Side-chain swaps in a minibinder against a CoA-binding protein

The target is a CoA-binding protein from the Bacteroidota/Chlorobiota group.

Target sequence: MRTPKEILEQSRVIAVVGLSDQAWRDSYRIAAYMKLQGYTIYPVNPTIESALGIPSYPDVQSIPEQVDIVNVFRNPRYLMRVVDDAIAAGASSIWFQLGVVNPEAERRAEEAGIEVISDRCIAVDYRMYGLQDRNKKGNH

Starting binder sequence: MSEEEAVIRDLLEFLFFFRLAVRQTLSEFRRRFGRGGAEAYRRLIREILRYFLVHFREFLRRIRRRR

Backbone model:
Amino acid sequence: MRTPKEILEQSRVIAVVGLSDQAWRDSYRIAAYMKLQGYTIYPVNPTIESALGIPSYPDVQSIPEQVDIVNVFRNPRYLMRVVDDAIAAGASSIWFQLGVVNPEAERRAEEAGIEVISDRCIAVDYRMYGLQDRNKKGNH
Amino acid sequence: MSEEEAVIRDLLEFLFFFRLAVRQTLSEFRRRFGRGGAEAYRRLIREILRYFLVHFREFLRRIRRRR
């Protein structure tokens, strides 16, 4: 199992499930930050047309490329469906955001071989690992 | 955008992520230590202050580059 830092270092594509189209919402601001760091962001929210200037997808499996991280901003009641969608898409990992906790959904994802991070903010962890320094021009 | 507006935006971004980092640190700490006593509380405060120091320096560095 990869560490959260390794997952962030080795990933390119993030599906953001429950991403809001309202710029003041935490999900929007966090996804915007990750996009600025160079990740390819796919909004996944059937109730909106777009977010961050990107068309929204109804589910993870409709995304036209391999998803490395499914970042989840949904009410914990809906996480079993999100996990089933991530399994169907063959996603490598699921990152349940801070405050998003469902132990049953976590176990199901783990049993399917998906790497799980729970109750953490992806952008806070990215910054704590200092990964934003990698985006600067220069050889390190 | 004016230089003042850019500085304010950088400050608000720092505060946004600092708030989330505090929430996350508290959540993780409660899981690891439960309802600890004074020792646990002091460790929590030290971790929060360490996060602040590291990222406040980053914020200041960004302000300097905006000349």

None of these binders has been made or assayed, and all structures and effects on binding are computed predictions.

Trial 1 applies E13F and F16V to the first helix of the starting design, and predicted affinity decreases. Binder position 13 trades a salt bridge with target R127 for packing against target Y33 and L36. The F16 ring lies across target D26, R29 and I30, whereas the smaller valine reaches only R29. Either loss could outweigh the new packing, and the starting design remains the current lead.

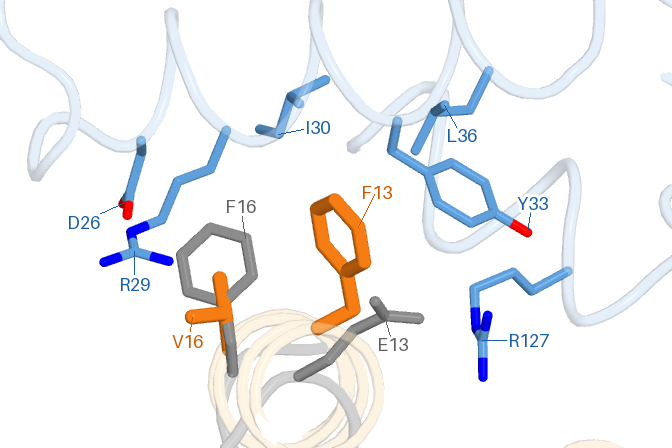
E13F and F16V with target D26, R29, I30, Y33, L36 and R127, showing old side chains in gray, new ones in orange and target residues in blue. In every panel, a dashed line is a polar contact in that particular model; the discussion ignores those that don't recur across predictions.

Trial 2 introduces L20M and Q24W, with a large decrease in predicted affinity. In the current lead, L20 rests on target I30, while Q24 packs against target L98 and R120 and hydrogen-bonds to D125 and the C121 backbone. The variant cannot be placed reliably on the target, so its contacts are unknown, although a bulky indole is unlikely to reproduce the bonds of a glutamine amide.

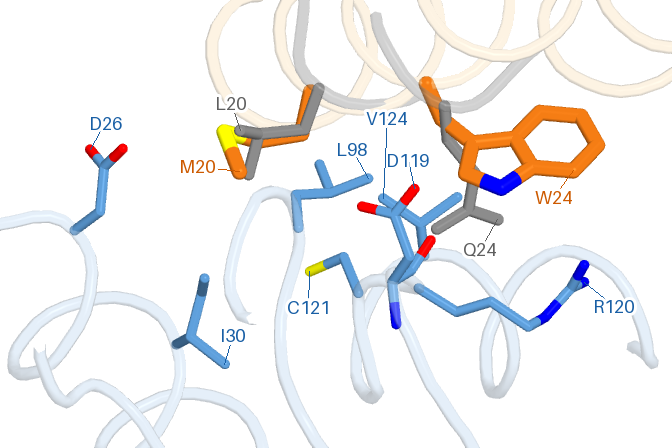
L20M and Q24W among target residues including I30, L98, R120 and C121.

With F17L and A21T in trial 3, predicted affinity is about the same. Leucine keeps the phenylalanine's contacts with target Y33 and A123 but not R127, and threonine meets target V124 as alanine does. Enough packing apparently survives, but neither swap is kept.

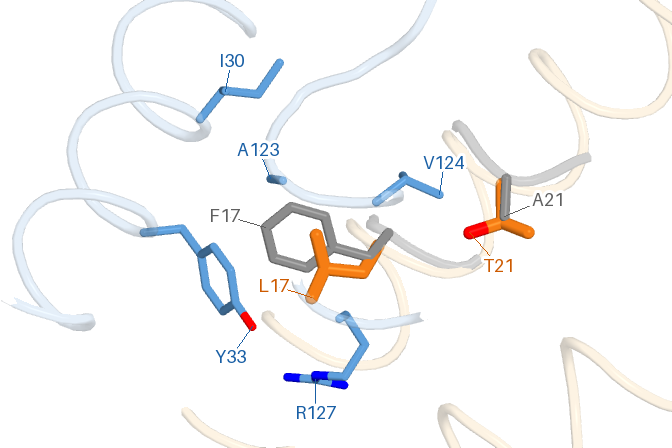
F17L and A21T beside target I30, Y33, A123, V124 and R127.

Trial 4 combines F17K and L20N, and predicted affinity decreases sharply. No dependable model of the complex emerges. The original side chains cover a largely nonpolar target patch that includes I30, Y33 and A123, where burying a charge and an amide would probably be costly.

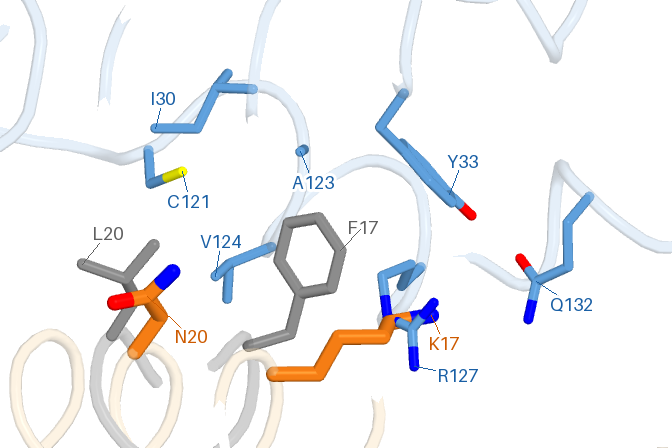
F17K and L20N, overlaid on the earlier design's pose, near target I30, Y33, A123 and R127.

Trial 5 makes S27R in the first helix and H55F in the second. Predicted affinity increases. Where serine offers a hydrogen bond to target D119, arginine forms a salt bridge and lies against both D119 and L98. Phenylalanine extends the histidine's contact with target R127 to the hydrophobic V124 and M128. Meanwhile, binder E58 replaces E13 as the salt-bridge partner of target R127. Either swap could supply the gain, and both enter the current lead.

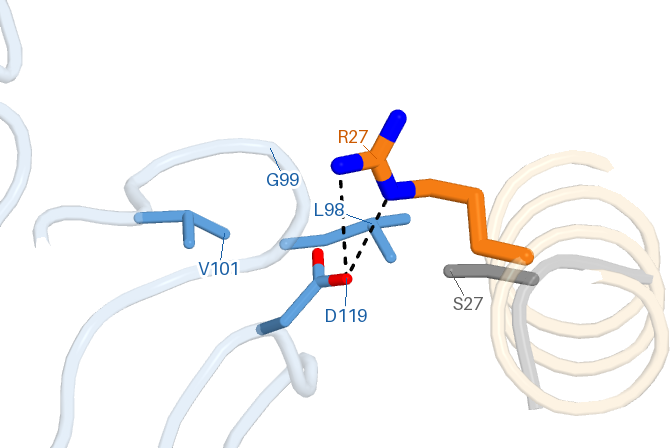
S27R with target L98, G99, V101 and D119.

In trial 6, F16D and R27Q decrease predicted affinity. Aspartate pairs with target R29 but gives up the ring's packing on D26 and I30. Glutamine only grazes the target loops at L98, G99 and D119, losing the arginine's salt bridge. The new ion pair seems too little to repay these losses.

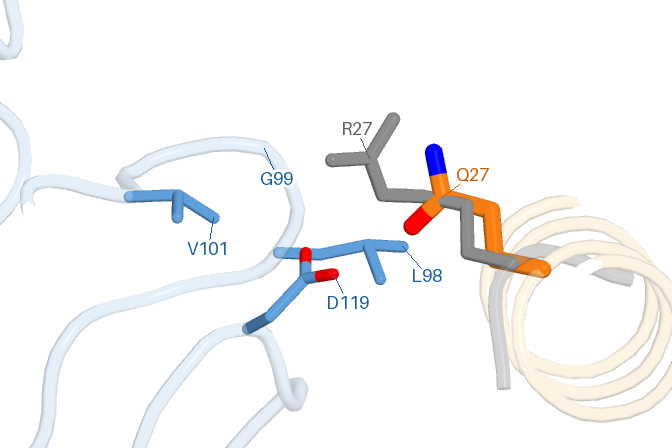
R27Q near target L98, G99, V101 and D119.

Trial 7 tests F17Y and F29N, which leave predicted affinity essentially unchanged. Tyrosine still meets target A123 and R127, and exchanges packing on I30 and Y33 for a hydrogen bond to the R29 backbone, perhaps an even trade. Binder position 29 has no lasting target contact in either form. The current lead stands.

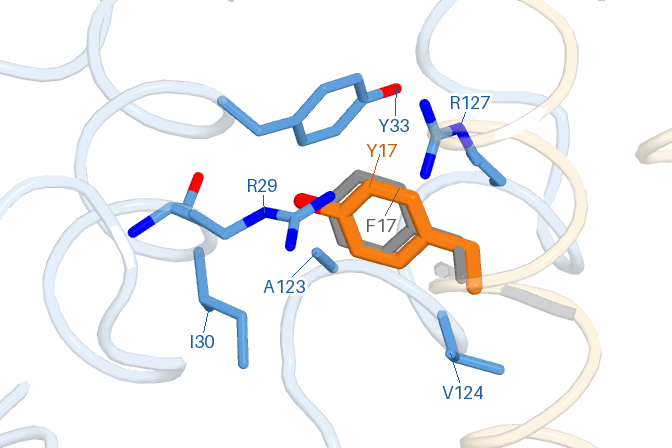
F17Y among target R29, I30, Y33, A123, V124 and R127.

F17V and Y51K follow in trial 8, with little change in predicted affinity. Valine retains target Y33 and R127 and touches V124 in place of I30 and A123. Lysine keeps the tyrosine's contact with target M128 but not V124. Binder E13 gains packing on target Y33 and a salt bridge with R127, which may compensate. The swaps are not adopted.

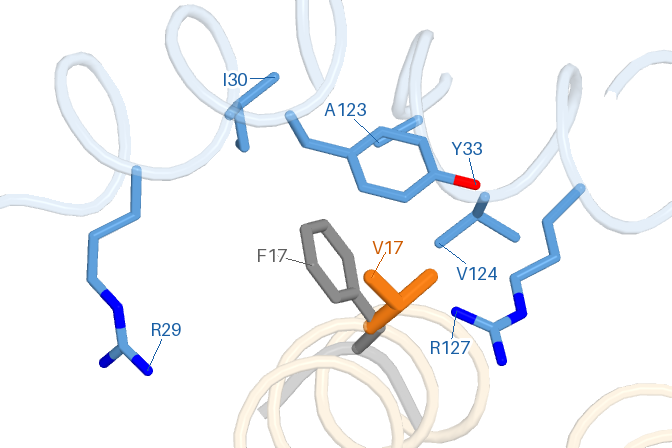
F17V beside target I30, Y33, A123, V124 and R127.

Trial 9 pairs R23W with F55D, and predicted affinity decreases. Binder position 23 leans on target L98 before and after. Aspartate at 55 forms a salt bridge with target R127, but the ring's packing across V124, R127 and M128 disappears, as does the salt bridge from binder E58. Uncovering this nonpolar surface is a plausible cause.

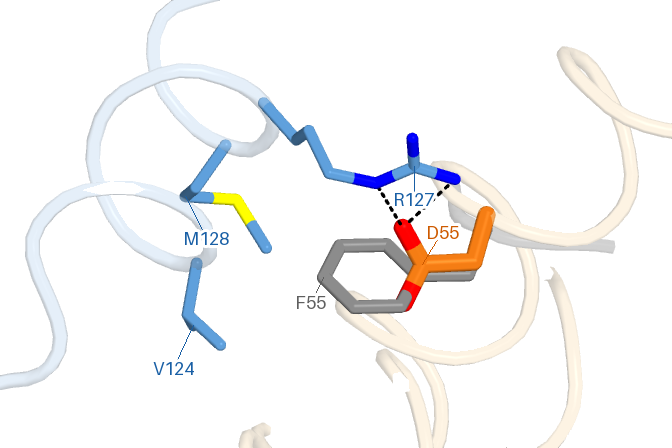
F55D with target V124, R127 and M128.

Y51W and E58M, in trial 10, bring a decrease in predicted affinity. Although larger than tyrosine, tryptophan holds only target M128 and loses V124. Methionine touches target R127 but cannot pair with its charge as glutamate does. Binder R50, V54 and F55 also lose packing, suggesting that the second helix sits less snugly.

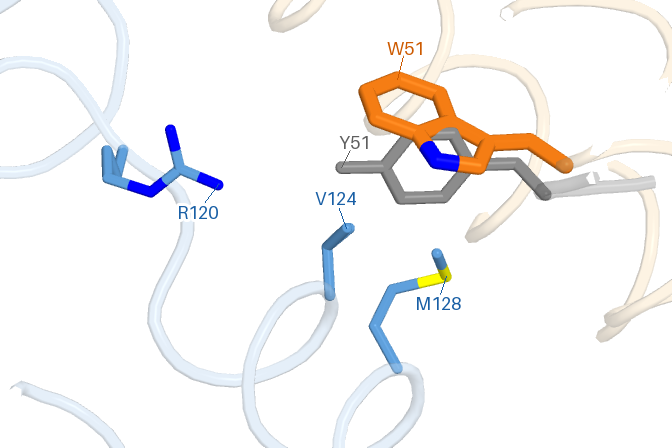
Y51W near target R120, V124 and M128.

Trial 11 introduces Q24Y and R50L. Predicted affinity decreases. Tyrosine preserves packing on target L98 and R120, but a hydrogen bond to R120 replaces those to D125 and the C121 backbone. Binder A21 and R27 lose packing too, as though the ring crowds the site. Leucine at binder position 50 contacts target M128 just as arginine does.

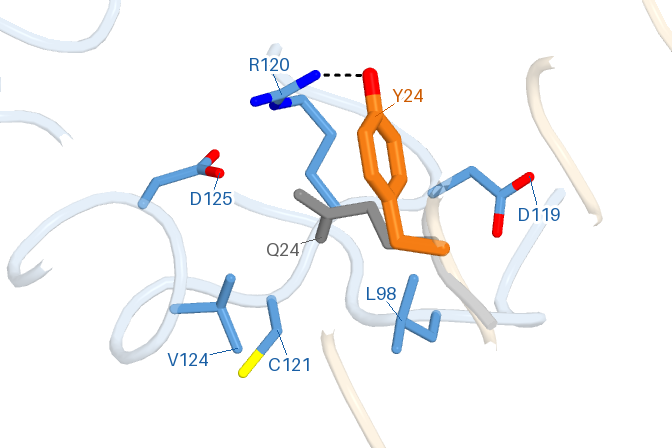
Q24Y among target L98, D119, R120, C121, V124 and D125.

In trial 12, Q24W and F55E decrease predicted affinity by a wide margin. Tryptophan bonds to the backbone of target D119 instead of to C121 and D125, and binder E28 loses its salt bridge with target R120. Glutamate at 55 pairs with target R127 but leaves V124 and M128 without the ring's cover. Both changes echo earlier setbacks, suggesting that bulk at 24 and an acid at 55 are poorly suited.

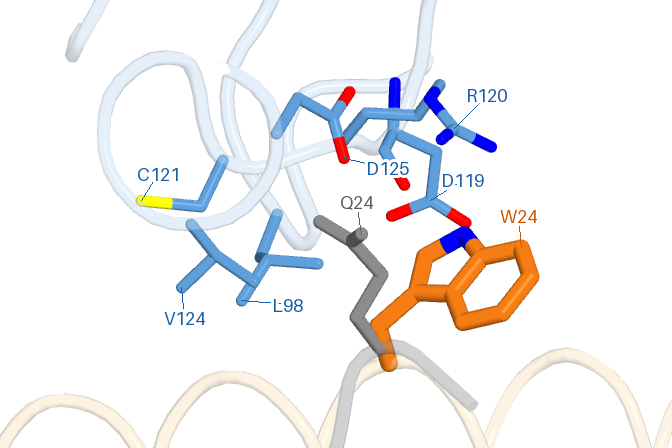
Q24W with target L98, D119, R120, C121, V124 and D125.

Trial 13 makes F17W and R31L, and predicted affinity stays roughly level. Tryptophan meets target I30, Y33, A123 and R127, as phenylalanine does in the current lead. Leucine at 31 scarcely reaches target D119, so that salt bridge is lost, perhaps tolerably because binder R27 still pairs with D119. Neither swap is retained.

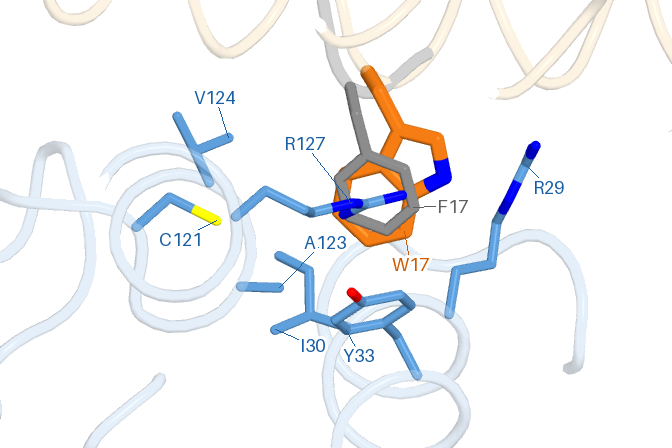
F17W among target residues including I30, Y33, A123 and R127.

With E28Q and Y51F in trial 14, predicted affinity decreases. Glutamine reduces the salt bridge with target R120 to a hydrogen bond, and phenylalanine keeps target M128 but loses V124. Since Y51K gives up the same contact in trial 8 without an overall penalty, the missing charge at 28 is a reasonable suspect, though it is not tested alone.

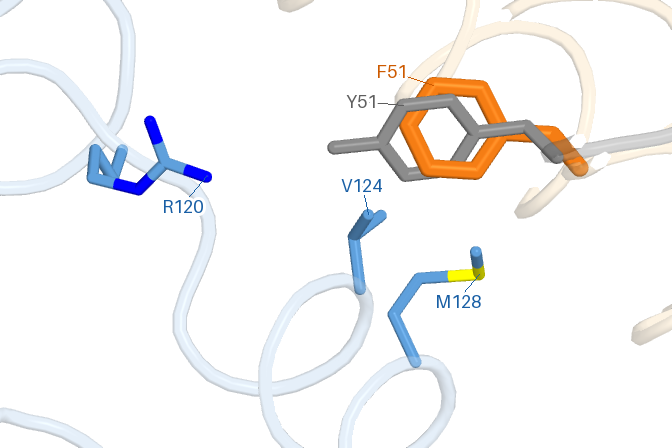
Y51F beside target R120, V124 and M128.

Trial 15 combines F17L and E58Q, and predicted affinity increases. Leucine releases target I30 but keeps Y33, A123 and R127. In place of the glutamate's salt bridge, Q58 packs against target R127 and hydrogen-bonds to its side chain, its backbone and Q132, helped presumably by an amide's ability to donate as well as accept. Binder E13 regains its salt bridge with target R127 and settles against Y33. The neutral result with F17L in trial 3 hints that this polar network matters more, but the swaps are not separated. Both join the current lead.

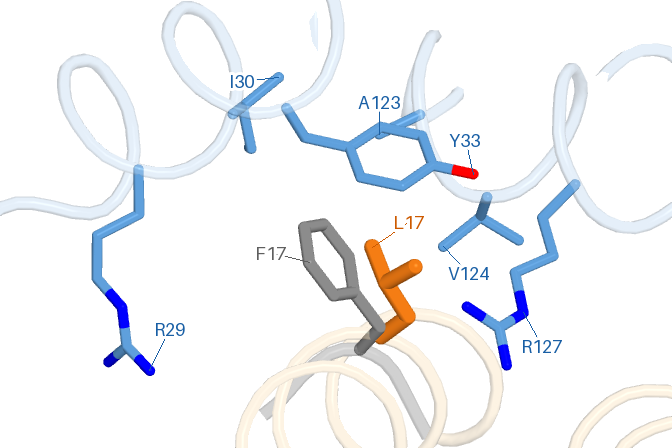
F17L with target R29, I30, Y33, A123, V124 and R127.

R23E and Y41R in trial 16 have no clear effect on predicted affinity. Glutamate loses the arginine's contact with target L98 and sits near the like-charged D26, while binder position 41 stays off the interface. These contacts do not explain the lack of a penalty. The current lead is unchanged.

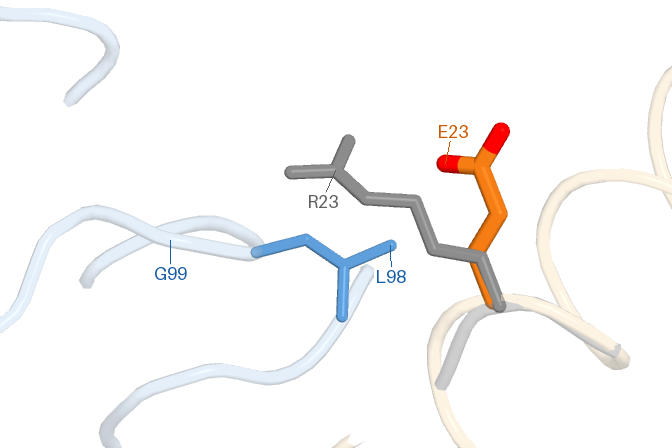
R23E near target L98 and G99.

Trial 17 couples R23E with I63V, and predicted affinity again holds about steady. Glutamate remains close to target D26 but this time keeps the L98 contact, and neither side chain at binder position 63 engages the target consistently. The charge at 23 appears to matter little, and the swaps are set aside.

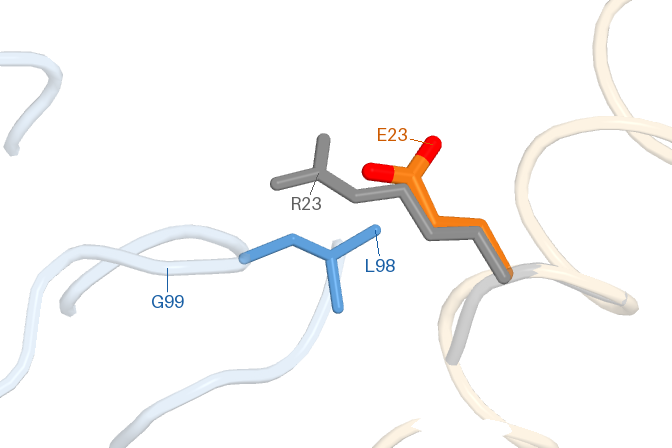
R23E beside target L98 and G99.

In trial 18, S2T and R67D leave predicted affinity much as it is. Both lie in the binder's terminal loops, without persistent target contacts before or after, which probably accounts for the result. Neither is carried forward.

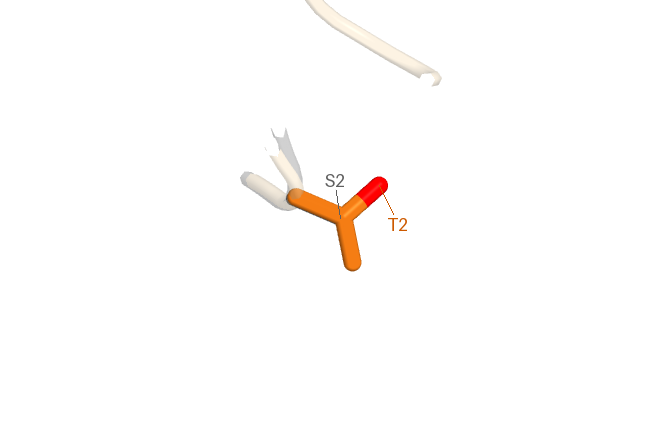
S2T, with no target residue close enough to be drawn.

The best design overall is that of trial 15, carrying F17L, S27R, H55F and E58Q. Its predicted affinity is far higher than that of the start, and its interface is modelled with confidence.

Final binder sequence: MSEEEAVIRDLLEFLFLFRLAVRQTLREFRRRFGRGGAEAYRRLIREILRYFLVFFRQFLRRIRRRR

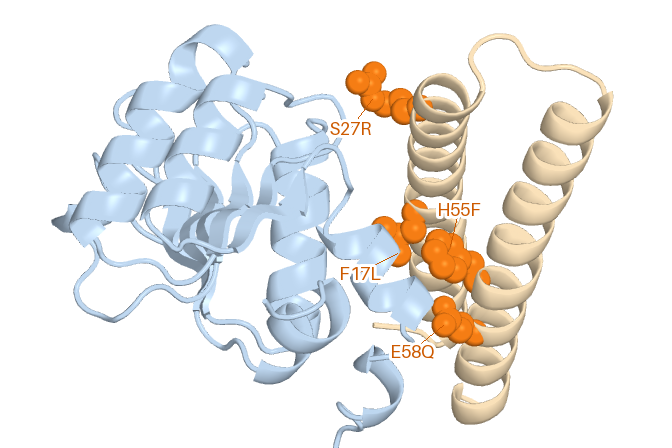
The final complex, with the target in pale blue, the binder in pale orange and side chains that differ from the start as orange spheres.

The predictions favor a binder that covers the target's nonpolar patches and matches the polar groups around them. On the first helix, this means an aromatic F16 and a hydrophobic L20 over target I30, and an uncharged, largely nonpolar residue at 17, where size is flexible. Binder Q24 supplies a compact amide for target C121 and D125, while the basic R27 and acidic E28 complement target D119 and R120. On the second helix, the preferred arrangement places the F55 ring over target V124 and M128, and the Q58 amide beside target R127 and Q132, with binder E13 pairing with R127. Binder positions 23 and 31 appear more tolerant, as do the positions tried outside the interface.

Because the swaps come in pairs, individual effects remain inferences. Within that limit, the predictions disfavor large aromatics at 24, acids at 55, small side chains at 16, polar residues at 17 and 20 together, and loss of charge at 27 or 28. No design that trades the ring at 16 or 55 for a salt bridge maintains its predicted affinity.